# Designing a minibinder for Cas2, step by step

The target is the bacterial CRISPR-associated endoribonuclease Cas2: MSDRATVISARQTYLVCYDIANDRRLKKVFKVCKNHGTHLQFSVFECDLTSRELTVLQRELKALIKQDEDQVIFVSLGPAEGRGDRVISSLGLPYSRFDAPCYVV

The starting design is a 76-residue minibinder: MTEAQRRFLELVGAGHLGRPEALAYYFIMSLAEQRAAVERALRRLLAKGRRSRRERQQVKYLRAMLRTVRAKEAAQ

The two are predicted to dock like this:
Amino acid sequence: MSDRATVISARQTYLVCYDIANDRRLKKVFKVCKNHGTHLQFSVFECDLTSRELTVLQRELKALIKQDEDQVIFVSLGPAEGRGDRVISSLGLPYSRFDAPCYVV
Amino acid sequence: MTEAQRRFLELVGAGHLGRPEALAYYFIMSLAEQRAAVERALRRLLAKGRRSRRERQQVKYLRAMLRTVRAKEAAQ
């Protein structure tokens, strides 16, 4: 019998990097991220999250940001032993590797 | 040079140091890779005869980033 009591959601490490165009929203985004992880430098947090906790964080940030002005990038770093591949996703302004529609402000 | 370093340097060259993409590439680097990338970015910008306002701001940020990396290295 599979024992659901022994199933522990795997934690993955994420970098959460953001650029928020408004100071009031910026303060709110910082506070939310502070509740989920450790501030590294600038607008970057390191968060150790289960998939459920990641979903919660994404929903909280989505409710705060302005989709056509702000950007949040989530980078999956995998377990501490290090995966080779990383997945980049974004909220707000689209992410692009080469012809990044980086909105010069 | 690693792929993360190359992409970071491309974004800095385009004036995008403050963008989340540039910071994401930076923070996936090891400390040694960060130092090398920041030093290279600074050399490229400081070698220019004239720098735009954005480029001058990037130099300021890169110097702060370098100070932080060196402090972390010294603490090890």

The site on Cas2 comprises strand residues Leu15, Cys17, Tyr18, Asp19, Leu40, Gln41, Val44, Gln71, Ile73, Val75 and Leu77, and loop residues Phe42, Arg86, Tyr95, Ser96 and Arg97. All structures and binding effects here are computed rather than measured.

Every mutation is in the binder. Each step is made on, and compared with, the best design so far, called the parent.

## Step 1: p.Glu21Leu and p.Tyr25Phe

Is the variant with p.Glu21Leu and p.Tyr25Phe predicted to bind Cas2 more tightly than the parent?

Result: No, less tightly in the model, so the starting design remains the parent. Both mutations remove polar groups from helix 2. Neither design can be placed reliably on Cas2, so contacts cannot explain the difference.

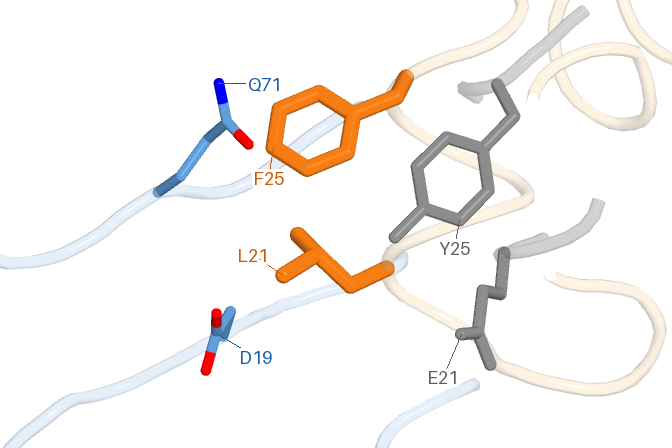
Close-up of p.Glu21Leu and p.Tyr25Phe, with old side chains in grey, new ones in orange, and target Asp19 and Gln71 in blue. Here and below, any dashes link polar atoms that lie close in one sampled model; only those that persist from model to model count as bonds in the text.

## Step 2: p.Tyr61Asp

What is the predicted binding consequence of p.Tyr61Asp?

Result: Improvement. The computed gain is large, and this variant becomes the parent. The binder now has a well-defined position, with Asp61 in helix 4 against target Phe42. Aspartate is no obvious partner for an aromatic ring, so the benefit may come from removing a tyrosine too bulky for this spot.

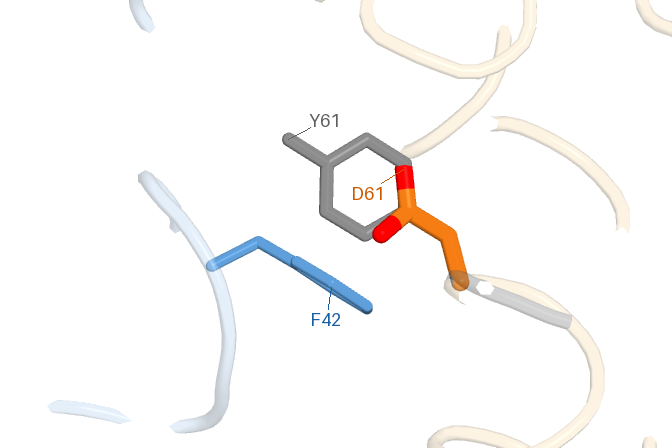
The p.Tyr61Asp mutation beside target Phe42.

## Step 3: p.Ala4Tyr and p.Arg19Lys

Does combining p.Ala4Tyr with p.Arg19Lys favour binding or disfavour it?

Result: It favours predicted binding, and both mutations are carried forward. Neither old residue has a consistent target partner. Now Tyr4 in helix 1 rests on target Leu93, and the positive loop residue Lys19 forms a salt bridge with target Asp19. Binder Ile28 also gains contact with target Val75. The mutations arrive together, so neither earns sole credit.

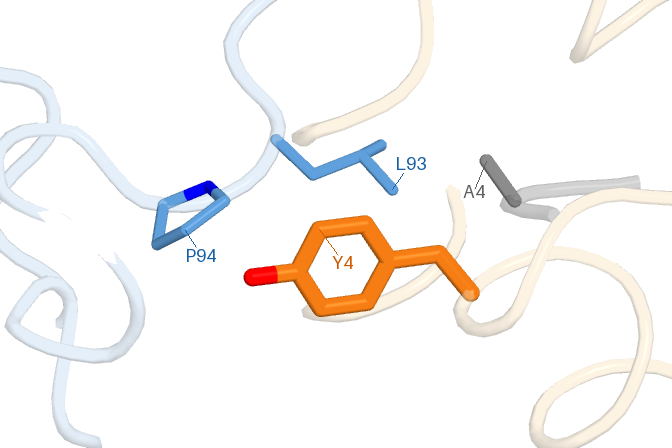
The p.Ala4Tyr mutation with target Leu93 and Pro94.

## Step 4: p.Pro20Ala and p.Lys72Glu

In the computational model, do p.Pro20Ala and p.Lys72Glu tighten or loosen the complex?

Result: They loosen it greatly, and the parent stays. Its Pro20, in helix 2, nestles against target Cys17, Tyr18, Asp19, Gln71 and Ile73, while Lys72 in helix 4 makes no lasting contact. The variant has no dependable placement. Losing the proline ring is a plausible cause, but the charge reversal could also contribute.

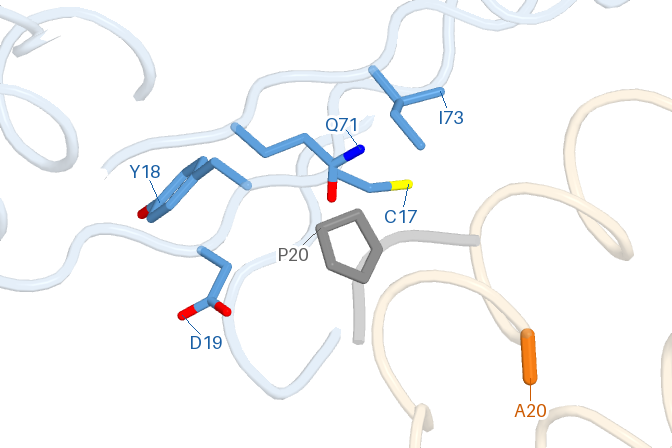
The p.Pro20Ala mutation among target Cys17, Tyr18, Asp19, Gln71 and Ile73.

## Step 5: p.Lys19His

Binding-wise, is p.Lys19His one to keep or toss?

Result: Toss; predicted binding worsens sharply. Histidine, shorter and usually neutral, replaces the loop's salt bridge to target Asp19 with no stable contact. The binder shifts, and its Tyr4 leaves target Leu93. These losses accompany the decline but need not be its cause.

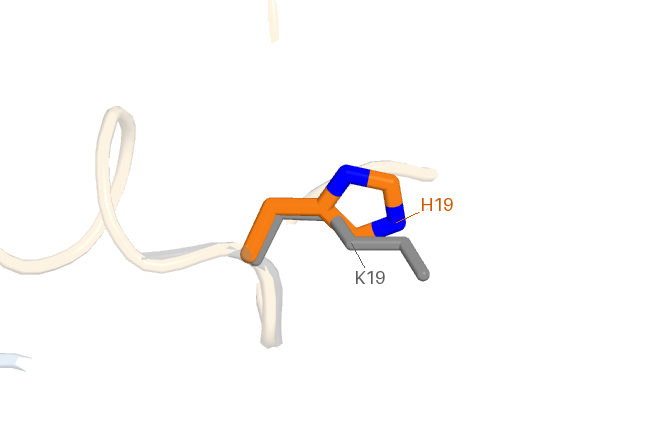
The p.Lys19His mutation, with no target residue near enough to draw.

## Step 6: p.Met65Tyr

Is the p.Met65Tyr variant expected to bind more tightly than the parent?

Result: No, far less tightly by prediction, so it is set aside. Met65 in helix 4 lies against target Phe42, and with tyrosine the binder's position becomes uncertain. Flexible methionine can probably mould itself to the target's ring in a way that a rigid, wider side chain cannot.

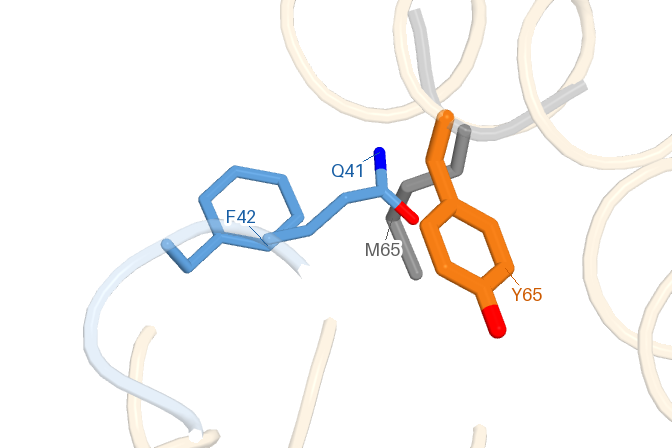
The p.Met65Tyr mutation near target Gln41 and Phe42.

## Step 7: p.Pro20Tyr

Which verdict describes the modelled effect of p.Pro20Tyr on binding?

Result: Decline. The predicted loss is large, and proline stays. Its fit against target Cys17, Tyr18, Asp19, Gln71 and Ile73 gives way to no clear binding arrangement. Compact proline may both suit this patch and stabilise the start of helix 2, whereas tyrosine probably needs too much room.

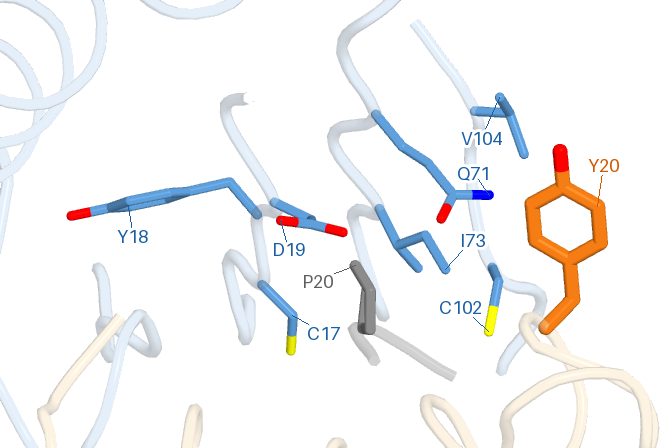
The p.Pro20Tyr mutation with target residues including Cys17, Tyr18, Asp19, Gln71 and Ile73.

## Step 8: p.Lys19Thr

Does p.Lys19Thr favour binding or disfavour it?

Result: Neither, it seems; predicted binding is about the same, and the parent stands. As with histidine, the salt bridge to target Asp19 goes, the binder moves, and its Tyr4 parts from target Leu93. Those losses alone therefore cannot explain step 5. Perhaps the loop accommodates small threonine better than a histidine ring.

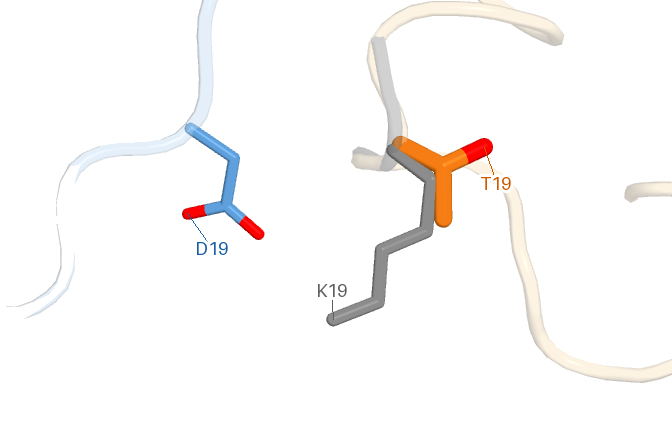
The p.Lys19Thr mutation beside target Asp19.

## Step 9: p.Phe27Leu

Does p.Phe27Leu tighten or loosen the modelled complex?

Result: It loosens the modelled complex severely and is dropped. Phe27 in helix 2 spans target Leu15, Leu40, Gln41 and Val44, a mostly hydrophobic patch on the strands. With leucine, no convincing placement emerges. Hydrophobicity alone seems insufficient here, and the ring's reach and broad face probably matter.

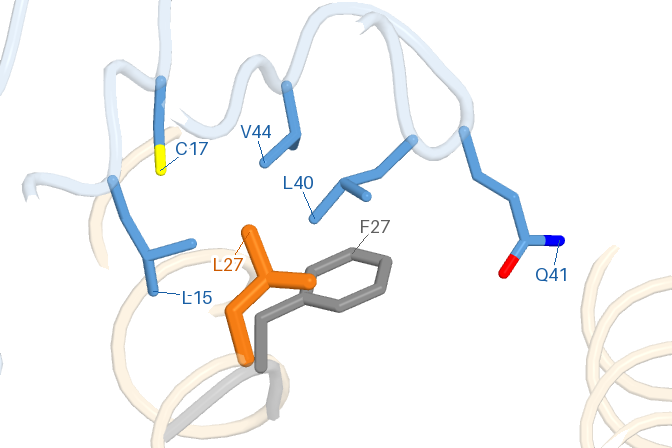
The p.Phe27Leu mutation among target Leu15, Cys17, Leu40, Gln41 and Val44.

## Step 10: p.Ala24Met and p.Met65Gln

The pair p.Ala24Met and p.Met65Gln: keep or toss, binding-wise?

Result: Toss; computed binding is much worse. In the parent, Ala24 in helix 2 just grazes target Leu15, Cys17 and Val75, and Met65 leans on target Phe42. The variant's position is unresolved. Methionine at 24 may crowd the strands, and polar glutamine may suit the ring poorly, but these effects cannot be separated.

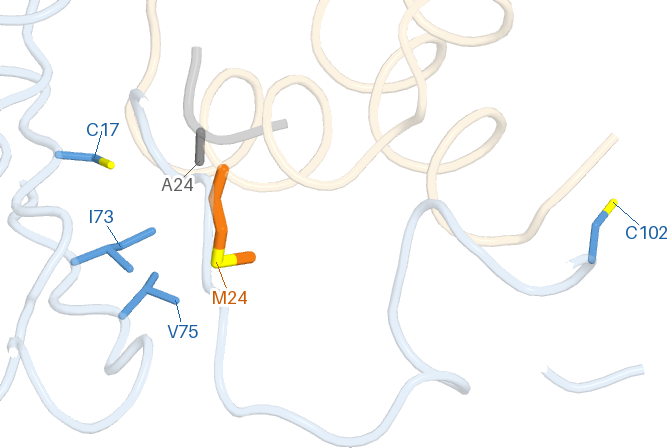
The p.Ala24Met mutation with target Cys17, Ile73, Val75 and Cys102.

## Step 11: p.Tyr4Ala and p.Pro20Ala

Does the variant with p.Tyr4Ala and p.Pro20Ala bind more tightly than the parent in the model?

Result: No, it is predicted to bind far less tightly, and neither mutation is kept. Alanine removes both the ring that meets target Leu93 and the ring seated by target Cys17 and Ile73, leaving no trustworthy binding geometry. Although neither mutation is isolated, the result agrees with steps 4 and 7 in suggesting that binder Pro20 matters.

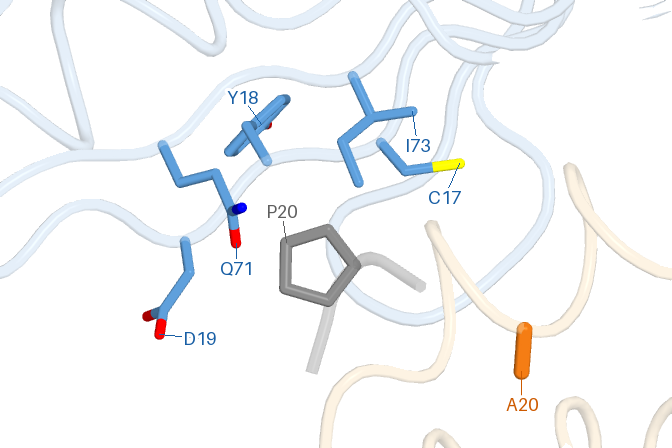
The p.Pro20Ala mutation beside target Cys17, Tyr18, Asp19, Gln71 and Ile73.

## Step 12: p.Ala24Phe

What does p.Ala24Phe mean for predicted binding?

Result: Decline. The modelled drop is steep, so alanine stays. Its light contact with target Leu15, Cys17 and Val75 might look like a gap to fill, yet phenylalanine leaves the binder without a reliable placement. Alanine's small size may be what lets helix 2 lie close to the strands.

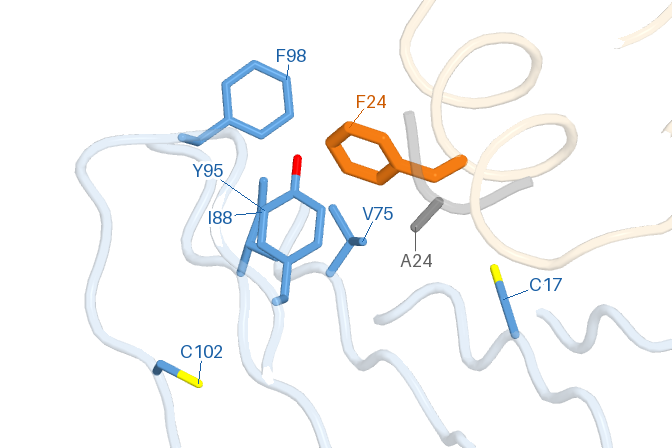
The p.Ala24Phe mutation with target Cys17, Val75, Ile88, Tyr95, Phe98 and Cys102.

## Step 13: p.Ala24Tyr

Is binding favoured or disfavoured by p.Ala24Tyr?

Result: Strongly disfavoured in the prediction, and the parent is retained. Alanine's glancing contact with the target strands again gives way to an uncertain arrangement. A hydroxyl does not rescue the aromatic ring, and bulk is the likeliest problem shared by methionine, phenylalanine and tyrosine here.

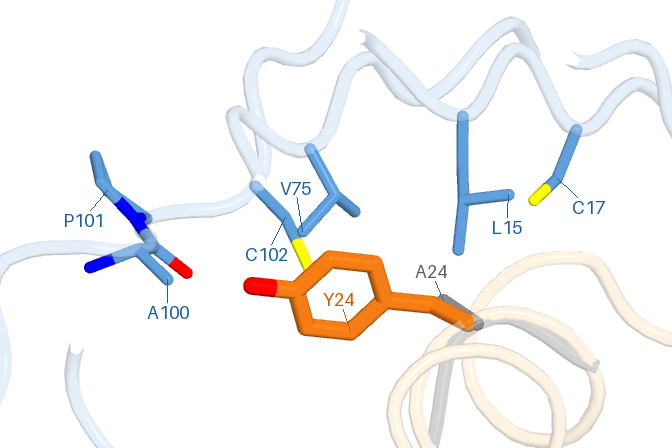
The p.Ala24Tyr mutation with target Leu15, Cys17, Val75, Ala100, Pro101 and Cys102.

## Step 14: p.Tyr4Phe

In the computational model, does p.Tyr4Phe tighten or loosen the complex?

Result: Neither; modelled binding is essentially unchanged, and tyrosine stays. Binder Tyr4 touches target Leu93, whereas Phe4, lacking the hydroxyl, finds no regular partner. This helix 1 contact appears to contribute little.

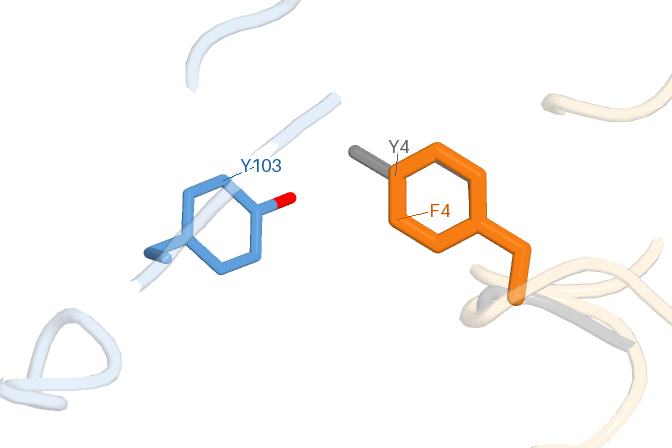
The p.Tyr4Phe mutation near target Tyr103.

## Step 15: p.Leu23Ser

As far as binding goes, should p.Leu23Ser be kept or tossed?

Result: Either. Predicted binding is about the same, so the parent stays. Leu23 in helix 2 sits against target Phe42 and Val44, while the smaller, polar serine meets target Cys17 as the binder shifts.

Binder Leu17 now reaches target Phe42, binder Tyr25 hydrogen-bonds to target Tyr95, and binder Ile28 meets target Arg86. Meanwhile, binder Tyr4 and Thr68 lose hold of target Leu93 and Gln41, respectively. The gains may offset the losses.

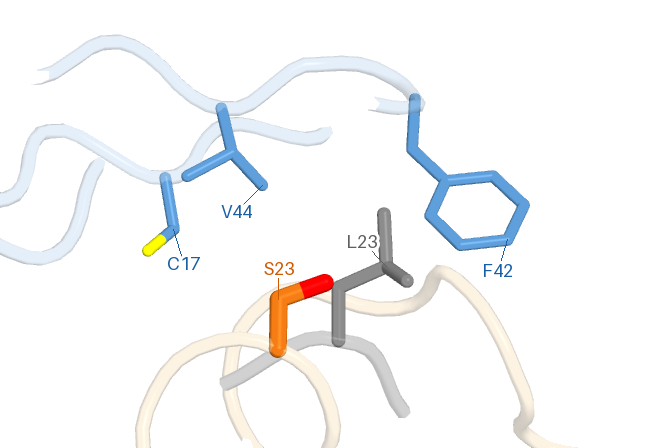
The p.Leu23Ser mutation with target Cys17, Phe42 and Val44.

## Step 16: p.Lys72Arg

Is the p.Lys72Arg variant predicted to bind more tightly than the parent?

Result: Yes, more tightly in the model, and it becomes the parent. Lys72 in helix 4 has no persistent partner, but Arg72 hydrogen-bonds to the backbone of target Leu40. Arginine keeps the charge while offering more reach and a broader hydrogen-bonding group. That may outweigh what goes as the binder shifts: Tyr4's contact with target Leu93 and Phe27's with target Gln41.

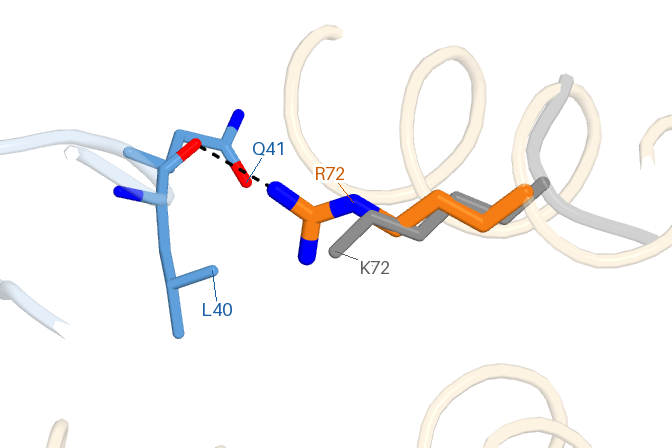
The p.Lys72Arg mutation beside target Leu40 and Gln41.

## Step 17: p.Tyr25Phe

Does p.Tyr25Phe favour or disfavour binding?

Result: Neither, it seems from the prediction, so tyrosine remains. Its hydroxyl lets this helix 2 residue hydrogen-bond to target Tyr95, while Phe25 makes no sustained contact. The bond appears dispensable. This casts suspicion on p.Glu21Leu in step 1, although the parent there is different.

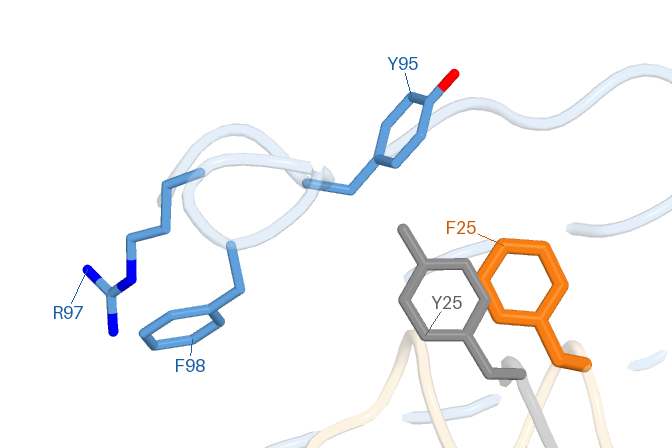
The p.Tyr25Phe mutation with target Tyr95, Arg97 and Phe98.

## Step 18: p.Ala64Ser

In the model, does p.Ala64Ser tighten or loosen the complex with Cas2?

Result: It tightens the modelled complex and is carried forward. Ala64 in helix 4 only brushes target Gln41, whereas Ser64 hydrogen-bonds to it through both backbone and side chain. Serine probably suits this spot by offering the glutamine's amide a polar partner with little extra bulk.

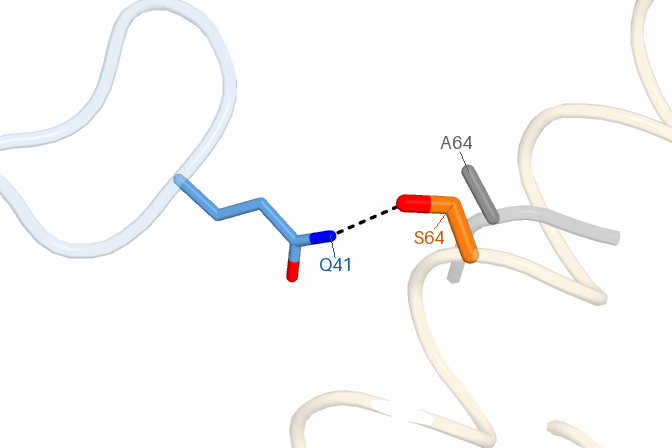
The p.Ala64Ser mutation beside target Gln41.

## Step 19: p.Glu21Phe and p.Arg72Met

The pair p.Glu21Phe and p.Arg72Met: keep or toss, binding-wise?

Result: Toss; predicted binding worsens greatly. In the parent, Glu21 in helix 2 lies against target Tyr95 and hydrogen-bonds to it, while Arg72 rests on target Leu40 and bonds to its backbone. The variant cannot be positioned with confidence. Both hydrophobic replacements give up hydrogen-bonding groups, and either or both could be responsible.

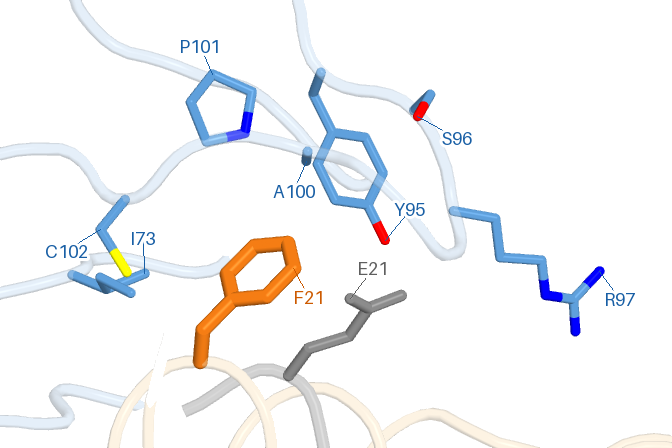
The p.Glu21Phe mutation with target residues including Ile73, Tyr95, Ser96 and Arg97.

## The resulting design

The best design overall comes from step 18: MTEYQRRFLELVGAGHLGKPEALAYYFIMSLAEQRAAVERALRRLLAKGRRSRRERQQVKDLRSMLRTVRAREAAQ

It carries p.Ala4Tyr, p.Arg19Lys, p.Tyr61Asp, p.Ala64Ser and p.Lys72Arg. Its interface is modelled with confidence, and its predicted binding is far better than the starting design's.

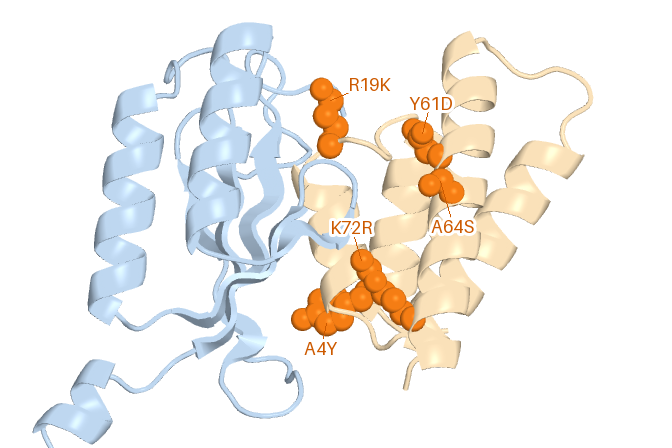
The whole final complex, with Cas2 in pale blue, the binder in pale orange, and side chains that differ from the start as orange spheres.

## What Cas2 wants from a binder

The predictions favour a helix 2 that fits closely against the target's strands. That means compact proline at 20 by target Cys17 and Ile73, small alanine at 24, and aromatic phenylalanine at 27 across target Leu15, Leu40 and Val44. Binder Ile28 adds packing against target Val75 and Arg86. Glutamate at 21, facing target Tyr95, also seems preferred, though it is never changed alone.

On helix 4, they favour aspartate over tyrosine at 61 and flexible methionine at 65, both beside target Phe42. Hydrogen-bonding side chains complete this face: binder Ser64 and Thr68 engage target Gln41, and binder Arg72 reaches the backbone of target Leu40.

Some contacts look negotiable. Phenylalanine at binder position 4 or 25, threonine at 19 and serine at 23 each leave predicted binding about the same. The predictions argue against histidine at 19, replacing Pro20, bulk at 24, shrinking Phe27 to leucine, tyrosine at 61 or 65, and making 21 and 72 hydrophobic together.